User: The target site on ABHD10 includes a loop with two aspartates side by side, an acidic feature that any binder here has to accommodate. ABHD10 is a mitochondrial enzyme that removes palmitoyl groups from proteins. The binder is a nanobody. What does this surface ask of it? These are the sequences to work from.
Target, ABHD10: MLTSSYRDTPSFLESSGGDRIAYRHRRGDGPTILWLGGFLSDMNGSKIAAISSVAAARGWDFLCFDYFAHGETGGVFEEARVGRWRDNVLAVADSLTEGPVVAVGSSMGGHMLSLLIRERPGKVQAAGFIAPAADFATKLMLPSLSPEGQRQLETTGVYMMPGYERPVPLSQAFFDEATGHEVLNAPIAFDGPVRILHGMKDDIVPWQHGVRLLEAFSTPDAQIQLIKDGDHRLSRDQDLALLVQMVAELHGN
Starting nanobody: EVQLVESGGGLVQAGDSLRLSCTASGRTSSSRSMAWFRQAPGKEREFVSVISLSSGSTDYADSVRGRFSISADSAKNTVYLQMNSLKPEDTAVYYCAVDKLAFGGLTRPEGEYHHWGQGTQVTVSS

Backbone model:
Amino acid sequence: MLTSSYRDTPSFLESSGGDRIAYRHRRGDGPTILWLGGFLSDMNGSKIAAISSVAAARGWDFLCFDYFAHGETGGVFEEARVGRWRDNVLAVADSLTEGPVVAVGSSMGGHMLSLLIRERPGKVQAAGFIAPAADFATKLMLPSLSPEGQRQLETTGVYMMPGYERPVPLSQAFFDEATGHEVLNAPIAFDGPVRILHGMKDDIVPWQHGVRLLEAFSTPDAQIQLIKDGDHRLSRDQDLALLVQMVAELHGN
Amino acid sequence: EVQLVESGGGLVQAGDSLRLSCTASGRTSSSRSMAWFRQAPGKEREFVSVISLSSGSTDYADSVRGRFSISADSAKNTVYLQMNSLKPEDTAVYYCAVDKLAFGGLTRPEGEYHHWGQGTQVTVSS
Repeated sequence: MLTSSYRDTPSFLESSGGDRIAYRHRRGDGPTILWLGGFLSDMNGSKIAAISSVAAARGWDFLCFDYFAHGETGGVFEEARVGRWRDNVLAVADSLTEGPVVAVGSSMGGHMLSLLIRERPGKVQAAGFIAPAADFATKLMLPSLSPEGQRQLETTGVYMMPGYERPVPLSQAFFDEATGHEVLNAPIAFDGPVRILHGMKDDIVPWQHGVRLLEAFSTPDAQIQLIKDGDHRLSRDQDLALLVQMVAELHGN
Repeated sequence: EVQLVESGGGLVQAGDSLRLSCTASGRTSSSRSMAWFRQAPGKEREFVSVISLSSGSTDYADSVRGRFSISADSAKNTVYLQMNSLKPEDTAVYYCAVDKLAFGGLTRPEGEYHHWGQGTQVTVSS
């Protein structure tokens, strides 16, 4: 049974960049398992709950947080940038973890994990990815813009993406800034193990994009597991079992 | 590019059923969802139904929910709209459309779709 402890009032980190970052930290044995969430996610998802449960059972250190303009961190989404989210990751890793981490990134969190590896050599000892959206803004969002989305960007500078409680503003400035944070244009230097889970029914991030990320990593200790009927969320009981197995392997227990 | 051909329209009486088909050709591997829209005389084009080609998830406009059913046959690159209990208000030109989904919800406004068919007429007499 999942405990309510991972749902407690979050703690806050005052970053040097001015963001007040909400986080939840189950103290335990290292290395820390660092969770890197996806676009518009928060700390209340089933994947976080599954990892929190196994961390409690095994005494592992587990850390998750909300990016700027997400969840309990709050903020105005129009002010969000890929580099600002990267800075949130770096602040959390630098301030709230000791030694190398086992980092696990879901969707956009896979992009953030790749940035962490690049920006803090040696900080990540093992990397787990779920449906990773490396270069999501420039290689997934921008090429997929509809004719209306393209016209909005060209004429007003902002695409108001529908499908959420409020339209999500994606500006030309957001996309321009994102070009400075791409990770797939060159090999990603990394010596640790890489494990990727990706559903073949993923209609948000094509599974071939997960293979592209696998190919970009320099380590030969890299594997992808393709789940033929898996979707983007990978949140069925059998998917969560694979997730827990991957985390346990990467943690070394 | 993707090319879409609708078929199955016609003249029917209220209470009848009709099945529309939309067959896609070209580079269909980049298409993520297929939707049906309709446009009645003198009115704006409106959403009818959508299906994800990857997950099979579906959604419907409230005006047709429970009467219409969308399905796909990936082997034939074809999406179907089964229309039951037809009403005169369902009279319209029905269009299929595809998009290249990346982030965002399954159900999307008309302007978010990349490619459109030429439409098929459905007329429901009272």

Advisor: The two acids are target Asp202 and Asp203, and the site also offers greasy residues such as Leu140 and Ile204. Numbers run sequentially along each chain, so the nanobody's do not follow an antibody scheme. Structures and binding outcomes alike are computed, with no experimental data behind them. The starting nanobody has no reliably predicted placement on the target, so its early contacts are unknown.

User: Begin with G105E, in the middle of CDR3. What does it do?

Advisor: Gly105 has no side chain, and no dependable contact can be assigned to it in the start. Glutamate adds length and a negative charge. The predicted effect is negative, so the start remains the working design. Glu105 has no reliable placement either, and the contacts therefore cannot explain the loss.

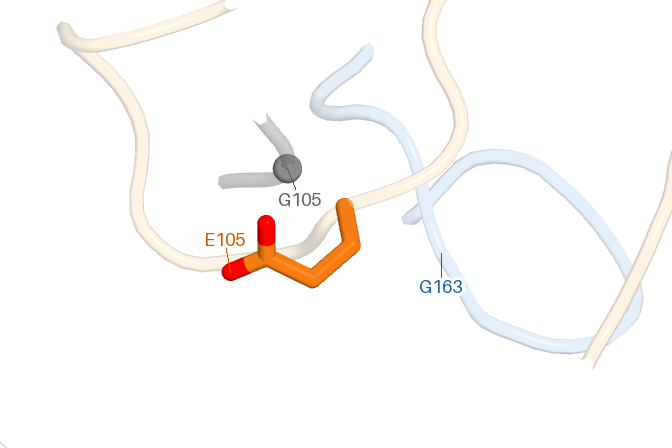
Close-up of G105E, with the old side chain in gray, the new one in orange and target Gly163 in blue. The close-ups each come from a single predicted structure, whose polar contacts are dashed; the text goes by what most predictions agree on, which may be fewer bonds.

User: Next is E112V, near the end of CDR3. It swaps a charged side chain for a greasy one.

Advisor: Glu112 can form hydrogen bonds and carries a negative charge, but its partners in the start are not resolved. Predicted affinity falls, and Glu112 stays. Val112 has no trustworthy contacts to report. The loss of charge and hydrogen-bonding ability may matter, though no contact confirms it.

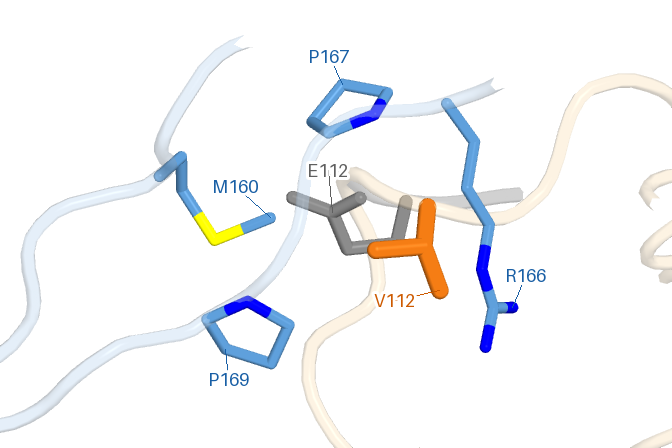
Close-up of E112V, with the old binder laid onto the new pose and target Met160, Arg166, Pro167 and Pro169 drawn.

User: What about A102L, also in CDR3?

Advisor: Ala102 is small and nonpolar, again with no contacts that can be trusted. The variant is predicted to bind better than the start, so Leu102 enters the working design. A placement now emerges in which Leu102 rests against target Leu140, Ile204 and Pro206. The likely reason is that a larger nonpolar side chain covers more of this greasy patch.

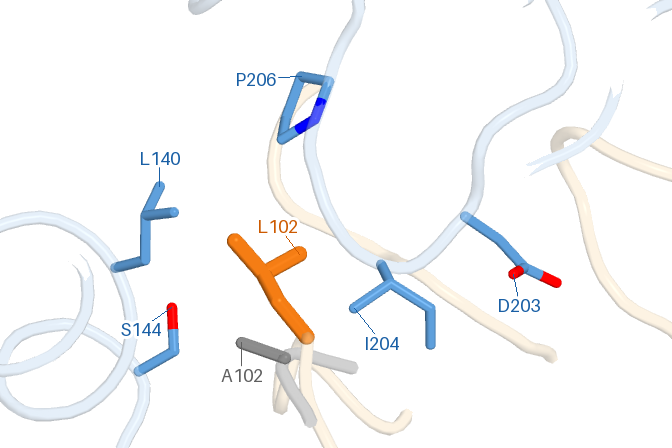
Close-up of A102L beside target Leu140, Ser144, Asp203, Ile204 and Pro206.

User: With Leu102 in place, consider G105I. Position 105 now gets a bulky nonpolar residue.

Advisor: In the working design, the backbone of Gly105 hydrogen-bonds with the backbone of target Gly163. A large predicted loss follows, and glycine is kept. The variant has no dependable placement, so that backbone bond is no longer predicted. Added bulk may disturb the loop here, but the contacts do not show how.

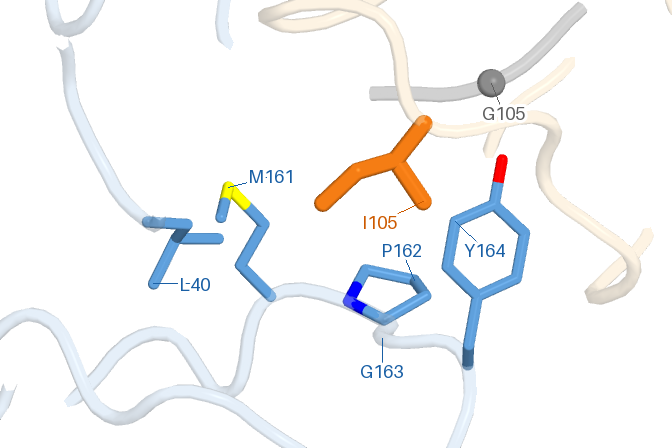
Close-up of G105I with target Leu40, Met161, Pro162, Gly163 and Tyr164.

User: Now a triple variant: S55Y + L101F + G111H. Position 55 is in CDR2, the other two in CDR3.

Advisor: Before the change, Ser55 hydrogen-bonds to target Asp203, Leu101 lies against Ser144 and Met161, and the backbone of Gly111 pairs with that of Glu148. The three mutations together are predicted to weaken binding severely, so none is carried forward. All three sites lose their resolved contacts. Each new side chain is larger and aromatic, which may crowd the interface, but the variant cannot say which one does the damage.

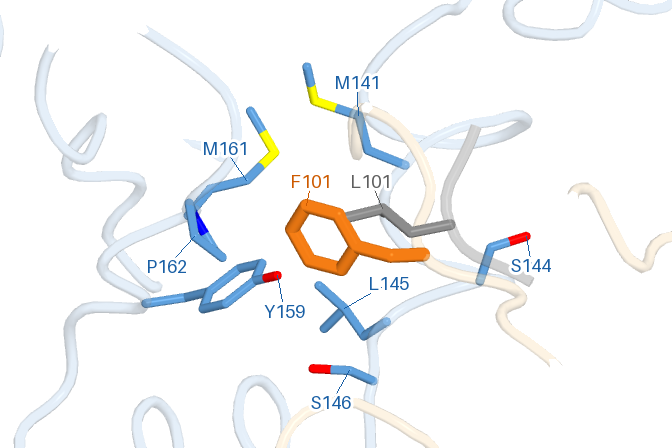
Close-up of L101F, laid onto the earlier design's pose, with target Met141, Ser144, Leu145, Ser146, Tyr159, Met161 and Pro162.

User: Take position 101 by itself, then, with L101V. How does the shorter side chain fare?

Advisor: Leu101 still starts from its contacts with target Ser144 and Met161. Here the predicted gain is large, and Val101 joins Leu102 in the working design. Val101 now sits against Ser146. Nearby, Leu102 gains packing on Ser144 and a hydrogen bond to it through its own backbone, while the Ser54 side chain bonds to the backbone of Lys201. In exchange, Ser54 no longer packs on Asp203, Phe103 leaves Met161, and Lys100 loses its backbone hydrogen bond to Ser144. A plausible reading is that the smaller nonpolar side chain lets the loop settle into a better arrangement.

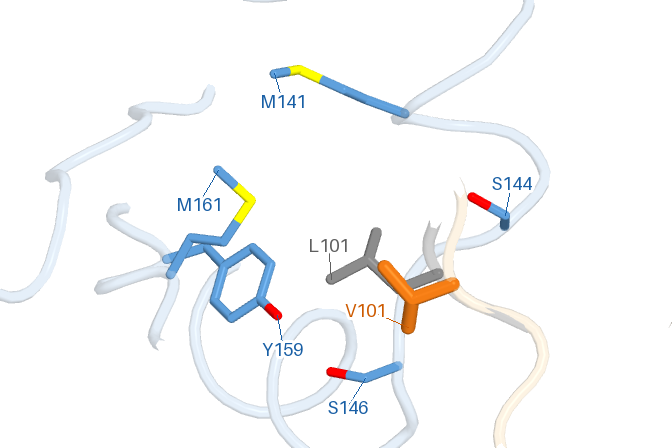
Close-up of L101V near target Met141, Ser144, Ser146, Tyr159 and Met161.

User: In CDR2, S52D replaces a small polar residue with an acidic one. What happens?

Advisor: Ser52 hydrogen-bonds to target Asp203. Predicted affinity falls sharply, and the working design keeps its serine. No reliable contact remains for Asp52. Charge offers a simple explanation: a second carboxylate facing Asp203 would probably be repelled, whereas serine is neutral and can hydrogen-bond to it.

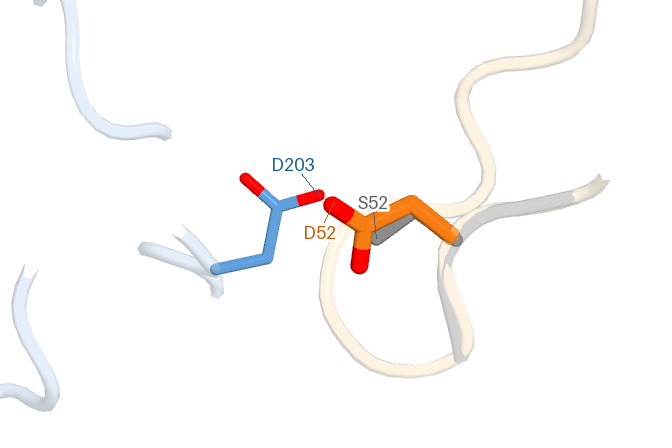
Close-up of S52D, laid onto the earlier design's pose, with target Asp203.

User: Return to position 105 with G105P. Proline is nonpolar too, but rigid.

Advisor: Gly105 makes only marginal contact with target Pro162, Gly163 and Tyr164 at this stage. The predicted effect is close to neutral, so the mutation is not adopted. Pro105 does pack on Gly163 and Tyr164, but Leu102 loses its packing on Ser144 and Phe103 its packing on Val205. Gains at one spot and losses at others may roughly cancel.

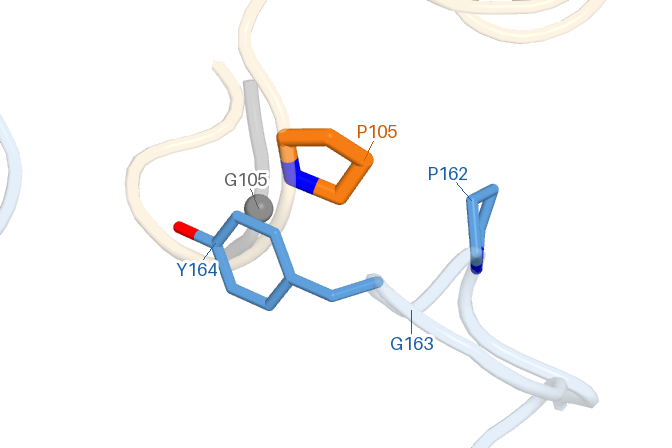
Close-up of G105P against target Pro162, Gly163 and Tyr164.

User: Suppose proline comes with two other changes: S54A + L102V + G105P.

Advisor: Ser54 touches target Lys201 and hydrogen-bonds to its backbone. Leu102 packs on Leu140, Ser144 and Pro206 and bonds to Ser144 through its backbone, while Gly105 still has only its marginal contacts. As a set, the mutations are predicted to strengthen binding, and all three enter the working design beside Val101. Ala54 now packs on Asp203, Val102 on Leu140 and Ser144, and Pro105 on Pro162, Gly163 and Tyr164. The Arg32 side chain, in CDR1, loses a hydrogen bond to the backbone of Asp203. Small nonpolar side chains seem to suit the new arrangement, but this variant does not separate their contributions.

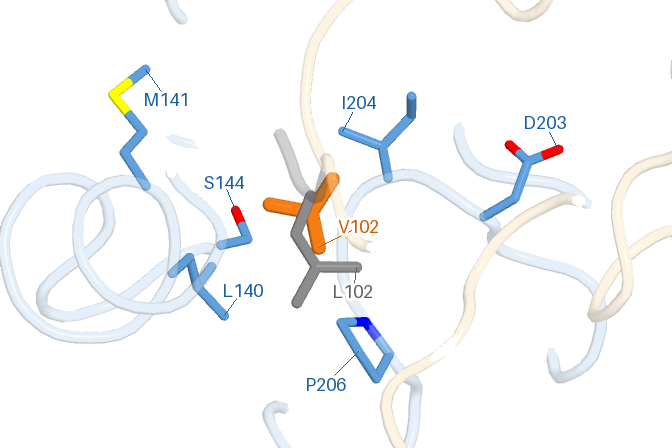
Close-up of L102V with target Leu140, Met141, Ser144, Asp203, Ile204 and Pro206.

User: Does that proline matter in its new setting? Try P105A.

Advisor: Pro105 packs on target Pro162, Gly163 and Tyr164. Swapping it for alanine brings a large predicted loss, so proline stays. Ala105 has no dependable contacts. Losing the proline's nonpolar surface and rigidity may contribute, but glycine performs about as well as proline in the previous working design, so small size alone is not a sufficient explanation.

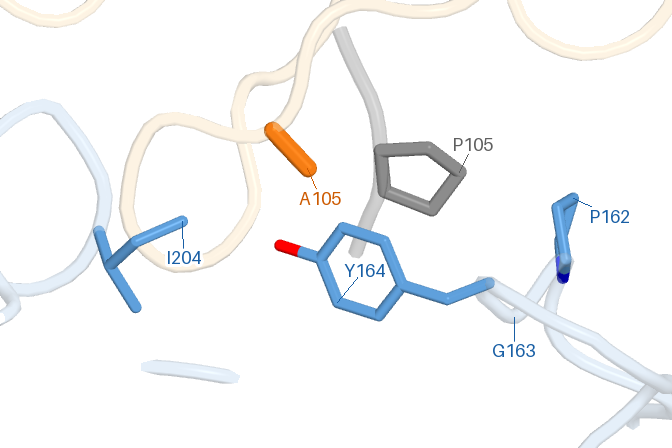
Close-up of P105A, laid onto the earlier design's pose, with target Pro162, Gly163, Tyr164 and Ile204.

User: A54S can test another member of the set by restoring the serine in CDR2.

Advisor: Ala54 packs on target Asp203. With serine back, the variant is predicted to bind worse, and alanine is retained. Ser54 also packs on Asp203, and Arg32 even regains its side-chain hydrogen bond to that residue's backbone, but Ser52 loses its packing there. The contacts are mixed and do not clearly explain the drop. Still, this single reversal suggests that alanine helps in the present background, perhaps because the spot prefers a nonpolar side chain.

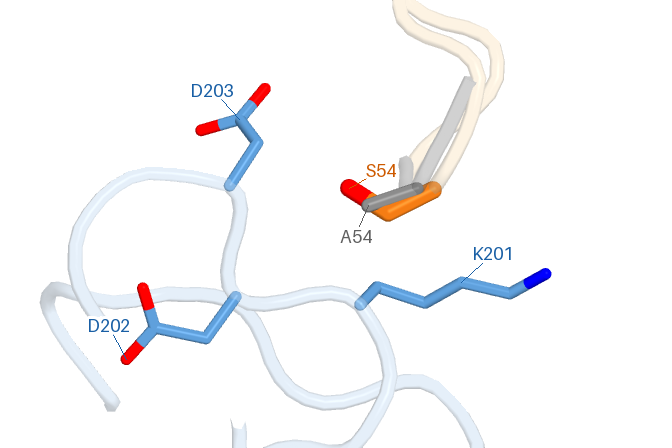
Close-up of A54S near target Lys201, Asp202 and Asp203.

User: Position 103 in CDR3 is still a phenylalanine. What does F103N do?

Advisor: Phe103 packs on target Phe136, Leu140, Met141, Ile204 and Val205. The predicted effect is strongly negative, and phenylalanine remains. Asn103 has no reliable placement. Its polar side chain is probably a poor substitute for a large aromatic ring among so many nonpolar neighbors.

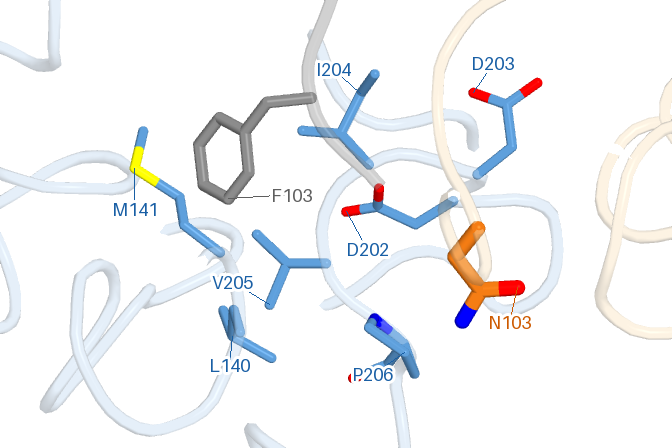
Close-up of F103N, laid onto the earlier design's pose, with target Leu140, Met141, Asp202, Asp203, Ile204, Val205 and Pro206.

User: Now the far end of CDR3, with G111Y + E112N + H114F.

Advisor: The Gly111 backbone pairs with that of target Glu148. Glu112 hydrogen-bonds to Ser146 and Tyr159 and also packs on both and on Pro162. The His114 side chain bonds to the backbone of Leu145 and packs on Ser146 and Pro147. Together, the mutations are predicted to weaken binding by a wide margin, so the working design is unchanged. None of the three replacements has a dependable contact. Disrupting this polar network is a likely factor, but the individual shares cannot be separated.

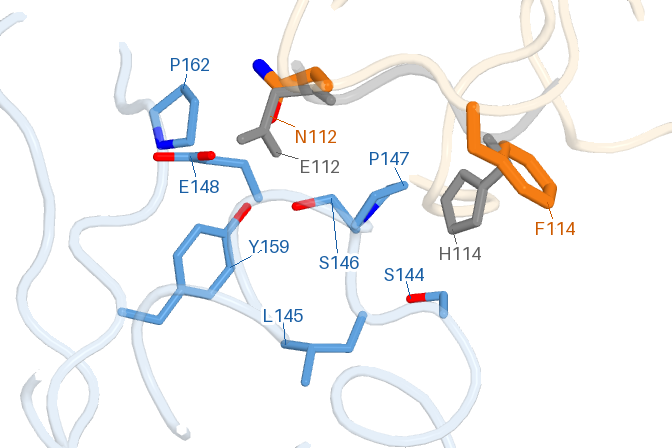
Close-up of E112N and H114F, laid onto the earlier design's pose, with target Ser144, Leu145, Ser146, Pro147, Glu148, Tyr159 and Pro162.

User: And a CDR2 triple, S52P + A54G + S55I?

Advisor: Ser52 and Ser55 both hydrogen-bond to target Asp203. Ser52 and Ala54 pack on that same residue, while Ser55 packs on Lys201. Predicted affinity drops steeply, and all three original residues are kept. The replacements show no reliable contacts. Proline and isoleucine side chains cannot hydrogen-bond to Asp203 as serine can, which may explain part of the loss, though the mutations are not tested separately here.

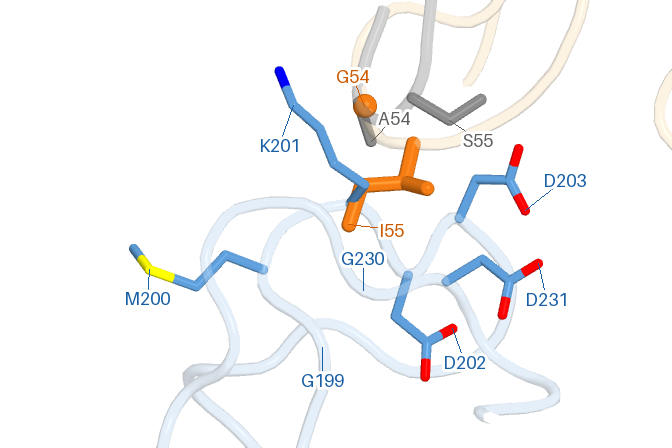
Close-up of A54G and S55I, laid onto the earlier design's pose, with target Gly199, Met200, Lys201, Asp202, Asp203, Gly230 and Asp231.

User: S52I + P105V + Y113F spans both loops. How does it compare?

Advisor: Ser52 hydrogen-bonds to and packs on target Asp203, Pro105 packs on Pro162, Gly163 and Tyr164, and Tyr113 only grazes Pro147. This variant carries a severe predicted loss, and nothing from it is adopted. No dependable contact survives at the three positions. Isoleucine removes the hydrogen-bonding group next to Asp203, a plausible contributor, but the combination hides how much each mutation costs.

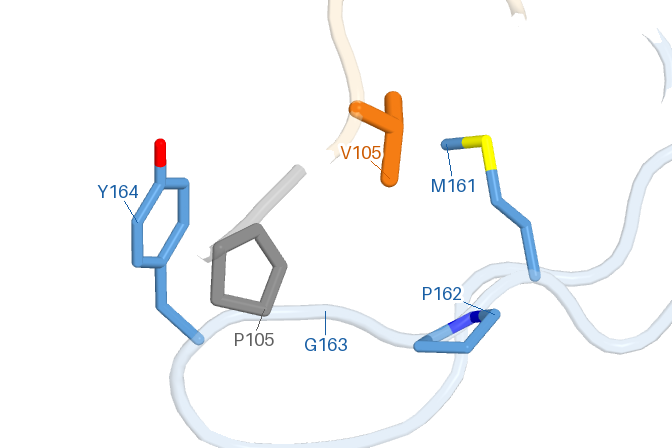
Close-up of P105V, laid onto the earlier design's pose, with target Met161, Pro162, Gly163 and Tyr164.

User: What about D99N, at the start of CDR3? It removes a charge with little change in size.

Advisor: Asp99 has no steady contact with the target. Even so, the mutation brings a predicted gain, and Asn99 joins the working design. Asn99 makes no steady contact either, so the interface does not explain the improvement. Removing a negative charge may help indirectly, but that remains a guess.

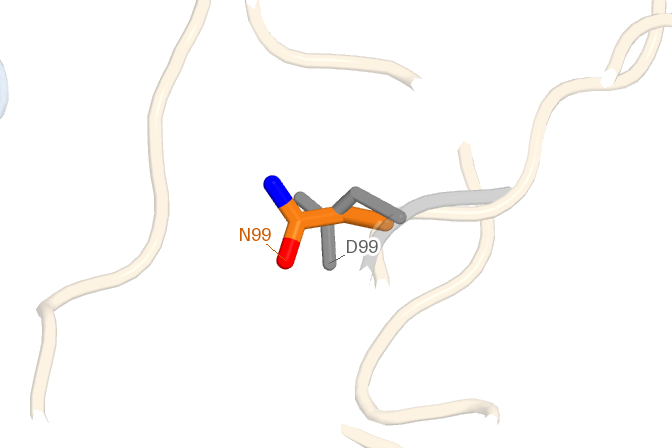
Close-up of D99N, where no target residue is near enough to be drawn.

User: Where does that leave the design, and what does this target want from a binder?

Advisor: The D99N variant is the overall best, and it is predicted to bind far better than the start. It carries S54A + D99N + L101V + A102V + G105P relative to the starting nanobody, and its placement on the target is now predicted with confidence.
Final nanobody: EVQLVESGGGLVQAGDSLRLSCTASGRTSSSRSMAWFRQAPGKEREFVSVISLASGSTDYADSVRGRFSISADSAKNTVYLQMNSLKPEDTAVYYCAVNKVVFGPLTRPEGEYHHWGQGTQVTVSS

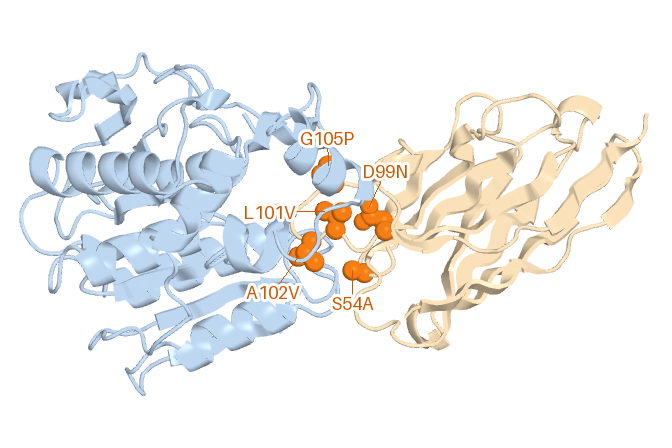
The whole final complex, with the target in pale blue, the binder in pale orange and the side chains that differ from the start as orange spheres.

The predictions favor a greasy CDR3 center. Phe103 is its anchor, reaching target Phe39, Ala133, Phe136, Leu140, Met141, Ile204 and Val205, and polar asparagine is a poor replacement. Beside it, compact nonpolar residues do well: valine clearly outperforms leucine at 101, while at 102 leucine improves on alanine and valine arrives only as part of a successful set.

Around Asp203, the predictions favor small, uncharged CDR2 residues. Ser52 and Ser55 supply hydrogen bonds, and Ala54 is preferred to serine. An acid at 52 is best avoided. Proline or isoleucine at 52 and tyrosine or isoleucine at 55 appear only in losing combinations, so their separate costs are uncertain.

At 105, proline suits the final background, where alanine fares much worse. In earlier backgrounds glycine is about equal to proline, while glutamate and isoleucine do worse. Farther along, it seems prudent to keep Gly111 for its backbone bond to Glu148, Glu112 for Ser146 and Tyr159, and His114 for the backbone of Ser144 and Leu145. Only the loss from valine at 112 is seen in isolation. Finally, neutral asparagine is favored over aspartate at 99, a reminder that a residue without steady target contact can still shift the prediction.